The target was a phage transcriptional activator of the RinA family from Eubacteriales: MDKNTQEIQKSCIELTEELLKEYKHIDVFIENIEKKIKDMGLEENITTVGAINYDSIQVSPTYNIGRMTERKALDRIEDETELRIELYRNKKLKETIQRAINNLSPTHREILQYRMEEGLEWIEVVDKMNYSERQLIYKKNEAVRSIAIELYGVKVFEEENPTLFDMIII

The starting design was a helical minibinder of 85 residues: SELKKLYDALEEAYEEAEKGPPSDEADEKLKKAMKAIEKEVIKLLKEGPSPELYAVLMAIQFIDLLDPKTTAKYILKMVKNVLKQ

The two are predicted to dock like this:
Amino acid sequence: MDKNTQEIQKSCIELTEELLKEYKHIDVFIENIEKKIKDMGLEENITTVGAINYDSIQVSPTYNIGRMTERKALDRIEDETELRIELYRNKKLKETIQRAINNLSPTHREILQYRMEEGLEWIEVVDKMNYSERQLIYKKNEAVRSIAIELYGVKVFEEENPTLFDMIII
Amino acid sequence: SELKKLYDALEEAYEEAEKGPPSDEADEKLKKAMKAIEKEVIKLLKEGPSPELYAVLMAIQFIDLLDPKTTAKYILKMVKNVLKQ
């Protein structure tokens, strides 16, 4: 048994389940990032107009004002770049999770819909579906694992194949 | 190693976040530490494939959607397993 591989896979699966509980908010989260970028563009325009006005006035501390304006511009470029990376990352995450959910069986999707989006307790899900609570939990775990495989790829979740050294026959 | 140094920094930030009340400062310290780990992991992955490092890289993608302390907990577990090798 490869203990490190199993521990990493377990952590990936547990984190995927945490993510699925928050996934319903991803569109609002993406919109908030887009709004931050938009507001930053408006702030940049106002600052640029102000800086132009001061430069045209020709005052003796122009040299120092230019350095402060340059530093502010560099900080804003760094901040905008970070937000755009965050936006791309979250859009890609959304697309990957949506694809993974769409690849699930209808039964697995329905269980995740009830548990993760609607927040129903297991007793409520049992009332809606022809499965015991134990069967539903097992199927939920299968669904979460399937999504984790899509997120982390086969390189993390490759089934450990026996090597010649691992095939020890009693 | 540089990854060990970054792991220790994240562990310190995590322990501080566990002791105190939730705060934007604690969250930002956690995010900065995890972003530093991301940079080092990308560098190491250019040197050769590693399923463990790839898992860390993918988990960091959740940093902005999940609570930073939750994400840090799992990153610490994963990186600790990498450092045991």

The site was largely helical. It combined nonpolar and aromatic target residues, including I8, L15, L19, I26, F29, L93 and Y152, with charged ones such as E7, E18, E82, E86 and R89. The binder faced it with helices 2, 3 and 4 and the loop between the last two. All structures and binding effects described here were computed, and none was measured in a laboratory. Each variant was compared with the parent sequence, meaning the best design up to that point.

E52->N, in binder helix 3, was predicted to boost binding. The glutamate had rested against target I8. Asparagine kept that contact and added a hydrogen bond to target T5, while binder Q85 gained one to target D2. A shorter, neutral amide probably suited the threonine hydroxyl and its nonpolar neighbor better than a carboxylate did. N52 was carried forward.

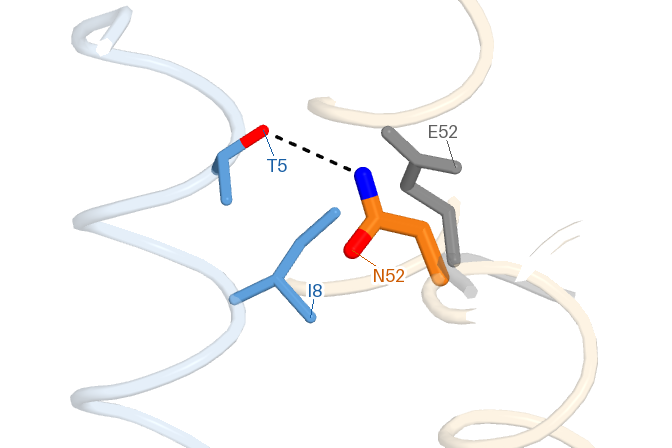
E52->N beside target T5 and I8, with the old side chain in gray, the new one in orange and target residues in blue. Each close-up shows one of several predicted models, with close polar atoms joined by dashes; the text follows the consensus of the predictions, so the two can differ.

With M78->K, in helix 4, predicted affinity fell sharply. Methionine had lain against target S11, whereas the lysine variant could not be placed reliably on the target. Its contacts were therefore unknown, although the cost of burying a charge where a nonpolar side chain had fitted was a plausible cause. M78 stayed.

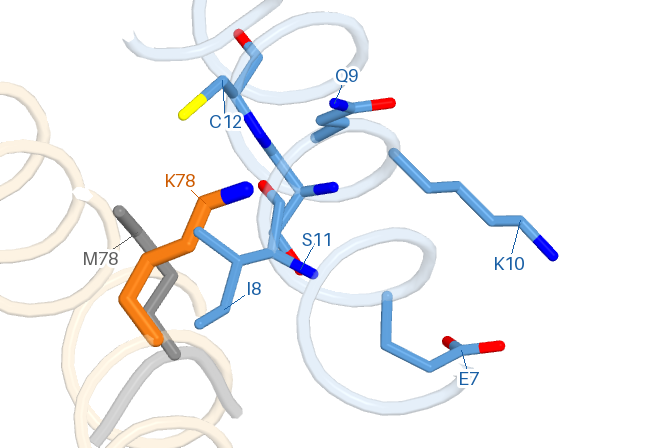
M78->K, overlaid on the parent sequence's pose, near target I8, S11 and C12.

E38->Y, in helix 2, left predicted affinity about the same. The glutamate's salt bridge with target R89 disappeared, and tyrosine found no lasting partner. Binder D64 formed its own salt bridge with R89, which may have offset the loss. The replacement was not kept.

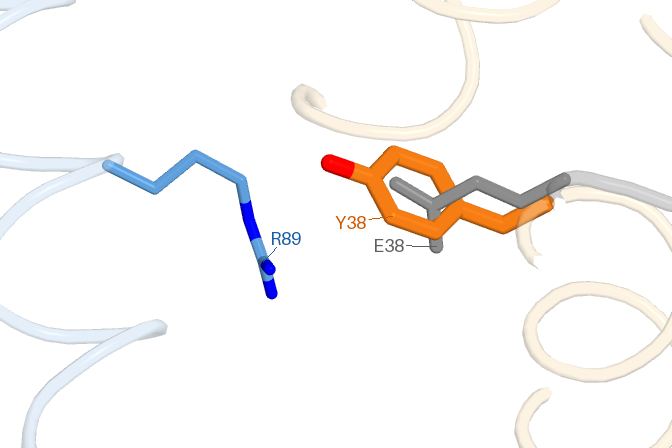
E38->Y near target R89.

Y54->M, in helix 3, was computed to be neutral and was set aside. Tyrosine had only grazed target Y152, and methionine made no consistent contact, so there seemed to be little at stake. Binder L66 also lost its contact with target L19, without evident cost.

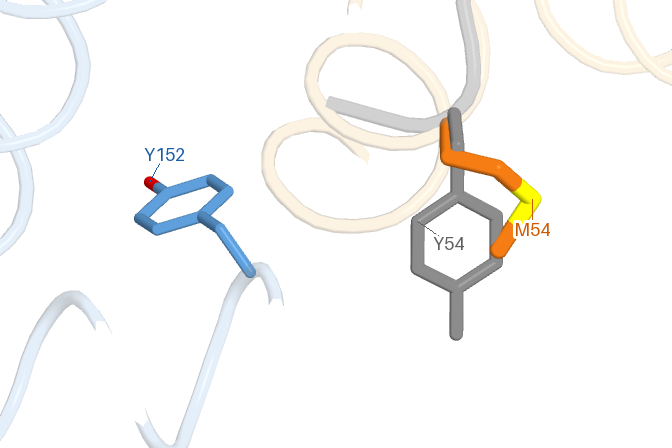
Y54->M near target Y152.

The helix 4 variant Y74->M + N81->K was expected to be a much weaker binder. The tyrosine had spanned target S11, E14 and L15, but methionine reached only L15. At position 81, lysine stayed against target E7 and I8 and formed a salt bridge with E7, while losing target N4. The new charge pair apparently could not make up for the reduced packing, though neither replacement was tested alone. Both were discarded.

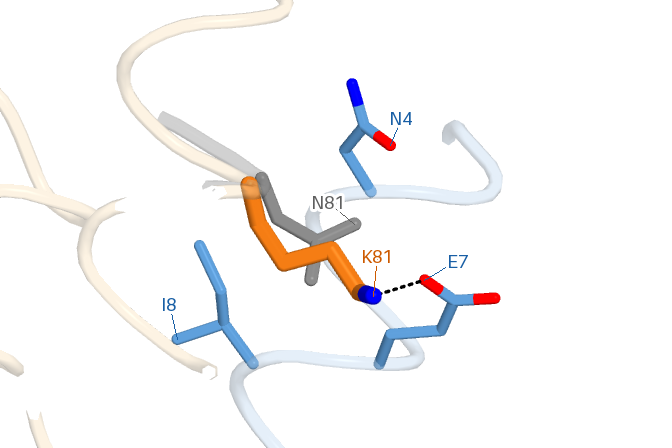
N81->K with target N4, E7 and I8.

The modelled interface deteriorated severely with L65->P, in the binder loop. Leucine had nestled among target L19, I26 and F29. Proline met target L93 instead, and the neighboring binder D64 lost contact with F29. Proline has a short reach and restricts the backbone, so it probably both vacated this hydrophobic patch and reshaped the loop. L65 was retained.

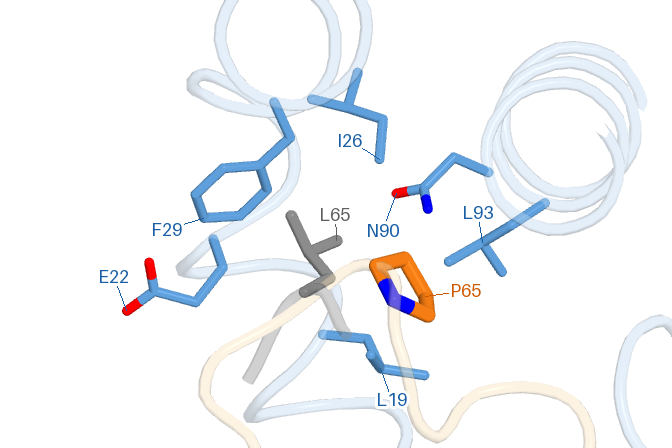
L65->P among target L19, I26, F29 and L93.

Predicted affinity rose with P51->W + K84->H, in helices 3 and 4 respectively. Proline had only skimmed target K155 and V156, whereas tryptophan packed against both. Nearby, binder N52 gained packing with target T5, and binder A59 with target Y152. Position 84 remained at the fringe of target N4 with either side chain. A broad indole ring can cover a valine and the hydrocarbon part of a lysine, so the contacts pointed toward W51, but this variant could not separate the two effects. Both replacements entered the parent sequence.

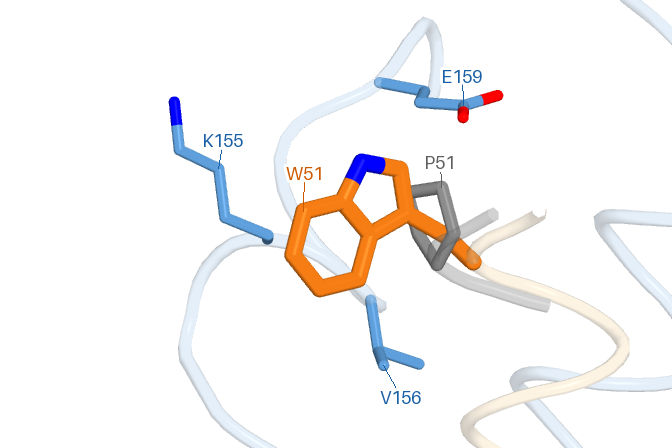
P51->W with target K155, V156 and E159.

M58->W, in helix 3, was predicted to diminish binding. Methionine had leaned on target Y152. Tryptophan did so too, and it also touched target L151 and formed a hydrogen bond to that residue's backbone. These added contacts did not explain the decline, though the rigid ring may have been harder to accommodate than a flexible chain. M58 stayed.

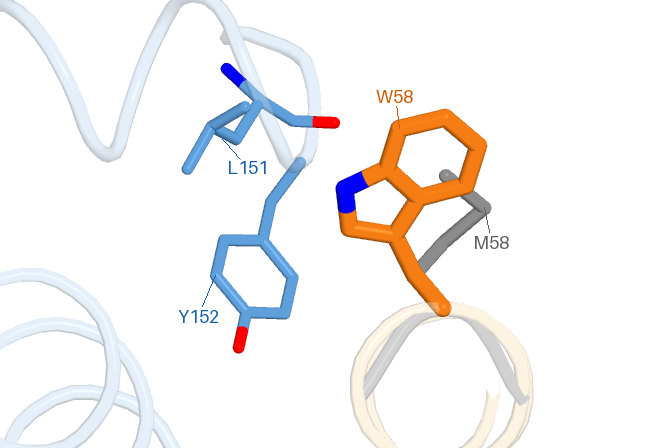
M58->W beside target L151 and Y152.

A59->P + F62->Y, both in helix 3, was computed to be strongly unfavorable and was dropped. Position 59 exchanged its contact with target Y152 for one with L15. Tyrosine at 62 preserved the phenylalanine's contacts with target L15, L19 and L93 but lost L151 and Y152. Binder W51 reached target N161, while binder L66 and M78 parted from target L15 and I8, respectively. Such widespread shifts would fit a helix distorted by proline, which cannot donate a backbone hydrogen bond, but the added hydroxyl among leucines could also have contributed.

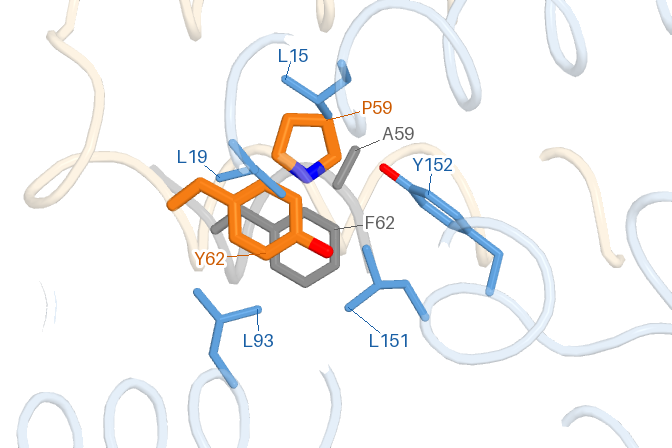
A59->P + F62->Y with target L15, L19, L93, L151 and Y152.

H84->K, which restored the original helix 4 residue, made no appreciable difference to predicted binding. Lysine settled against target N4, which histidine had merely brushed. This indifference suggested that W51 had supplied the gain in the earlier pair. The parent sequence kept H84.

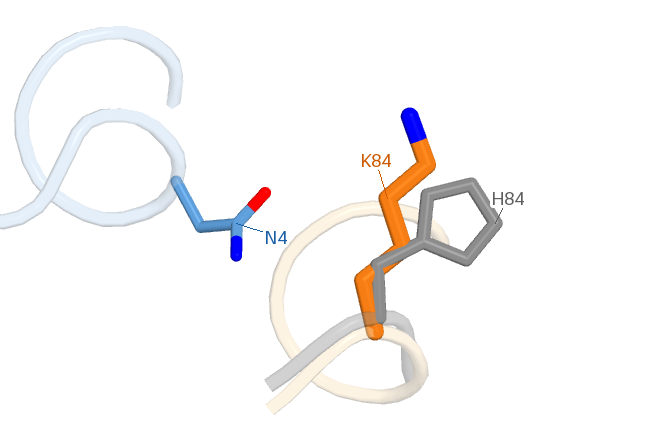
H84->K next to target N4.

The modelled interface improved with I63->S, in the binder loop. Isoleucine had made no persistent target contact, and serine came only lightly against target L15 and L19. The clearer changes lay elsewhere: binder D64 gained a hydrogen bond to target N90, binder Y54 met target V156, and binder F62 lost target L19. The benefit was therefore probably indirect, with a small polar residue letting the loop settle differently. S63 was carried forward.

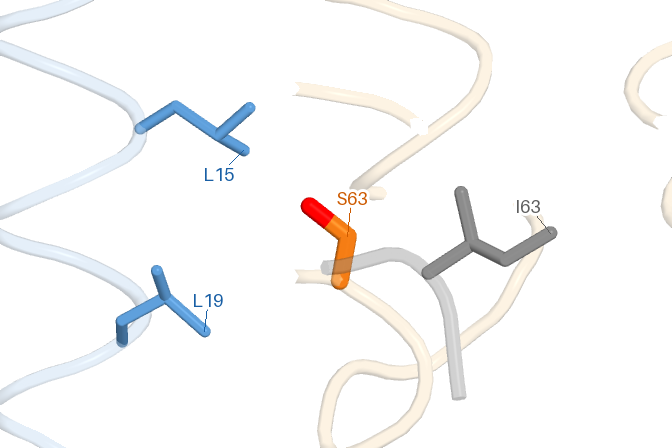
I63->S near target L15 and L19.

The variant F62->S + D64->Y, where helix 3 met the loop, was expected to bind about as well as the parent sequence. Phenylalanine had packed against target L93 and L151, while serine scarcely reached those residues or L19. Tyrosine at 64 kept contact with target F29 and E86, removed a negative charge close to E86, and added packing with target R89. It also traded the hydrogen bond to target N90 for one to R89. Gains and losses may have cancelled, or both may have been small. Neither replacement was adopted.

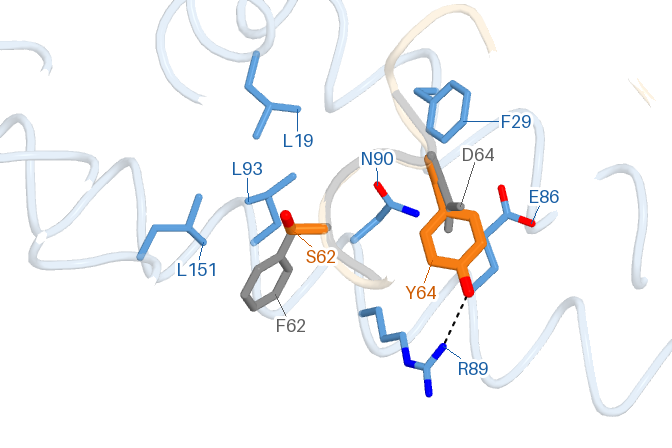
F62->S + D64->Y with target L19, F29, E86, R89, N90, L93 and L151.

Predicted affinity held steady with F62->N. Asparagine maintained the contact with target L93 and gave up L151. That a smaller, polar residue could stand in suggested that the aromatic ring was dispensable, at least with S63 beside it. F62 remained in the parent sequence.

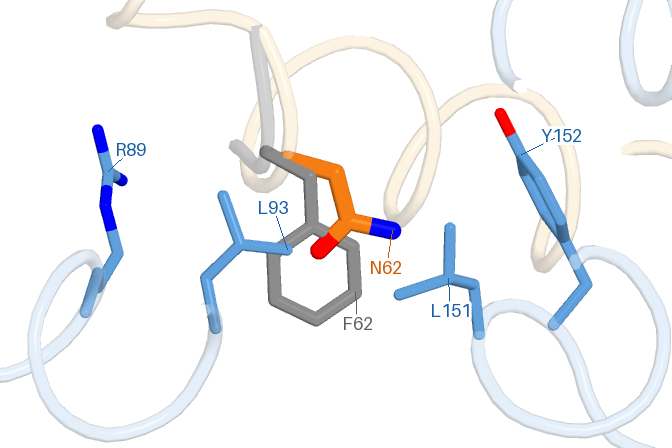
F62->N with target R89, L93, L151 and Y152.

E38->T, in helix 2, had essentially no computed effect and was not kept. Threonine lost the salt bridge with target R89 and made no stable contact of its own. Binder Q61 gained a backbone hydrogen bond with R89, and binder W51 slipped off target V156. As with tyrosine at position 38, another binder residue engaged the arginine, possibly compensating.

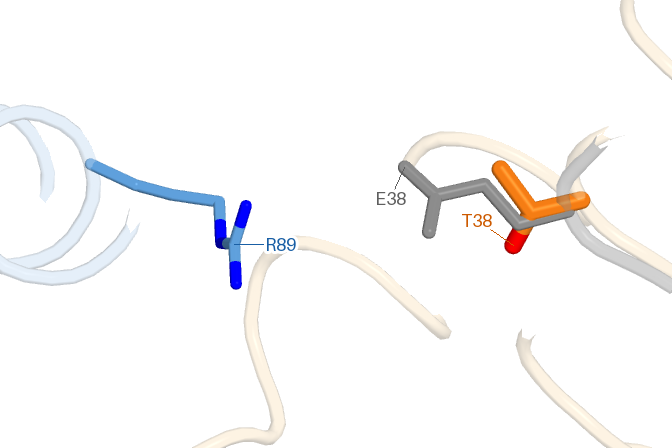
E38->T near target R89.

L66->F + M78->V, in the loop and helix 4, was predicted to diminish binding greatly. L66 had fitted among target L15, E18, L19 and E22, and M78 had covered target I8 and S11. The variant had no dependable bound arrangement from which to read new contacts. Phenylalanine may have crowded the first site, and the short, branched valine may have underfilled the second, but their shares could not be separated. Both were rejected.

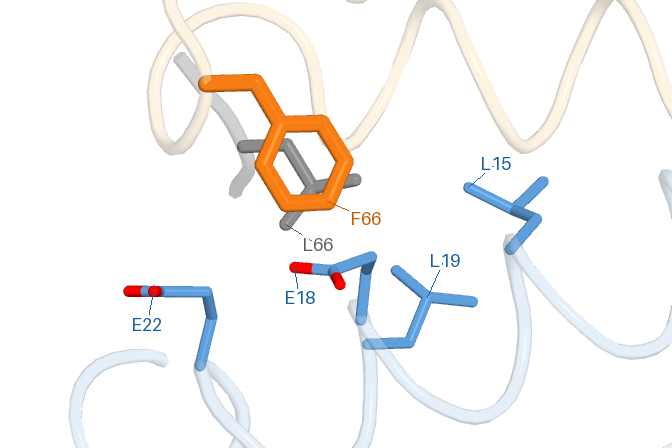
L66->F with target L15, E18, L19 and E22.

F62->I, in helix 3, was computed to be neither favorable nor unfavorable. Isoleucine retained target L93 and L151 and added L19 and Y152. Wider nonpolar contact thus did no better than asparagine's narrower contact, again suggesting a tolerant position. The parent sequence was unchanged.

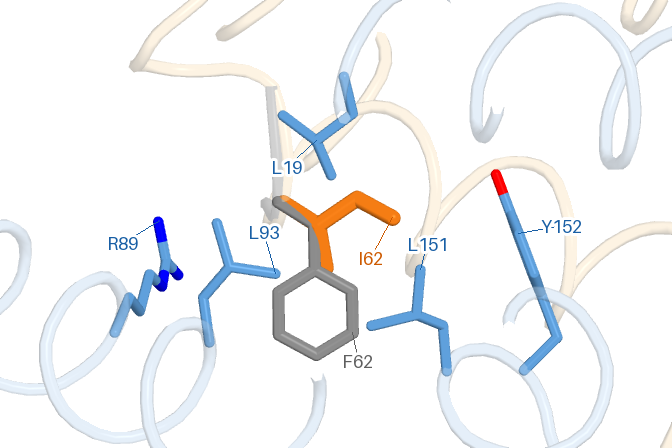
F62->I among target L19, R89, L93, L151 and Y152.

With K35->N, in helix 2, predicted binding stayed roughly level. Lysine had formed a salt bridge with target E82, and the shorter, neutral asparagine had no regular partner. Salt bridges exposed to water often contribute little, which may have been the case here. K35 was retained.

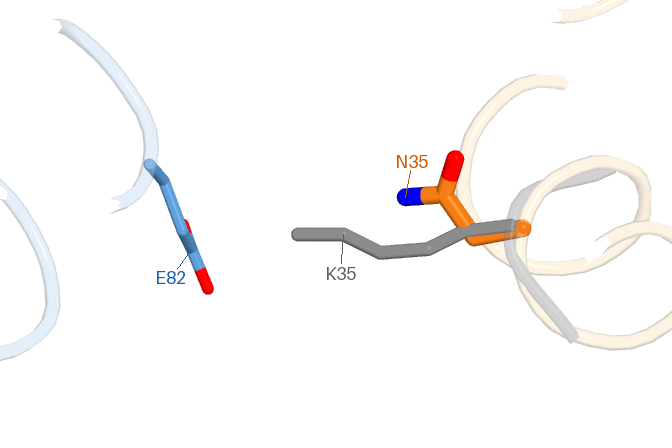
K35->N near target E82.

The best design overall carried P51->W + E52->N + I63->S + K84->H and was expected to be a far stronger binder than the starting design, with a confidently modelled interface.

Its sequence was: SELKKLYDALEEAYEEAEKGPPSDEADEKLKKAMKAIEKEVIKLLKEGPSWNLYAVLMAIQFSDLLDPKTTAKYILKMVKNVLHQ

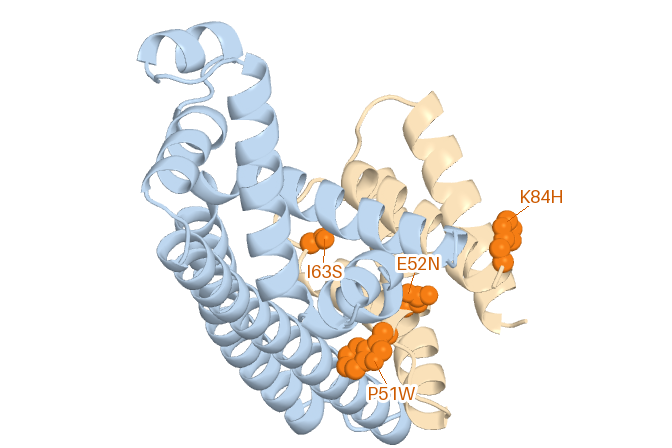
The final complex, with the target in pale blue, the binder in pale orange and the side chains that differ from the start as orange spheres.

Against this target, the predictions favored nonpolar packing from the binder loop and helix 4: L65 against target I26 and F29, L66 against L15 and L19, Y74 along the helix from S11 to E18, and M78 against I8 and S11. Single replacements supported keeping L65 and M78, while the evidence for L66, Y74, A59 and N81 came only from pairs. The predictions also favored a large aromatic residue at binder position 51 over target K155 and V156, a neutral amide at 52 to hydrogen-bond with target T5, and a small polar residue at 63.

Binder positions 35, 38, 54 and 84 tolerated the replacements tried, as did 62 once S63 was present, and neither helix 2 salt bridge appeared essential on its own. The predictions argued against lysine at 78, proline at 65 and tryptophan at 58, and less directly against proline within helix 3. Extra contacts alone were a poor guide to predicted affinity, which rose when the central packing was largely preserved and the residues around it were adjusted.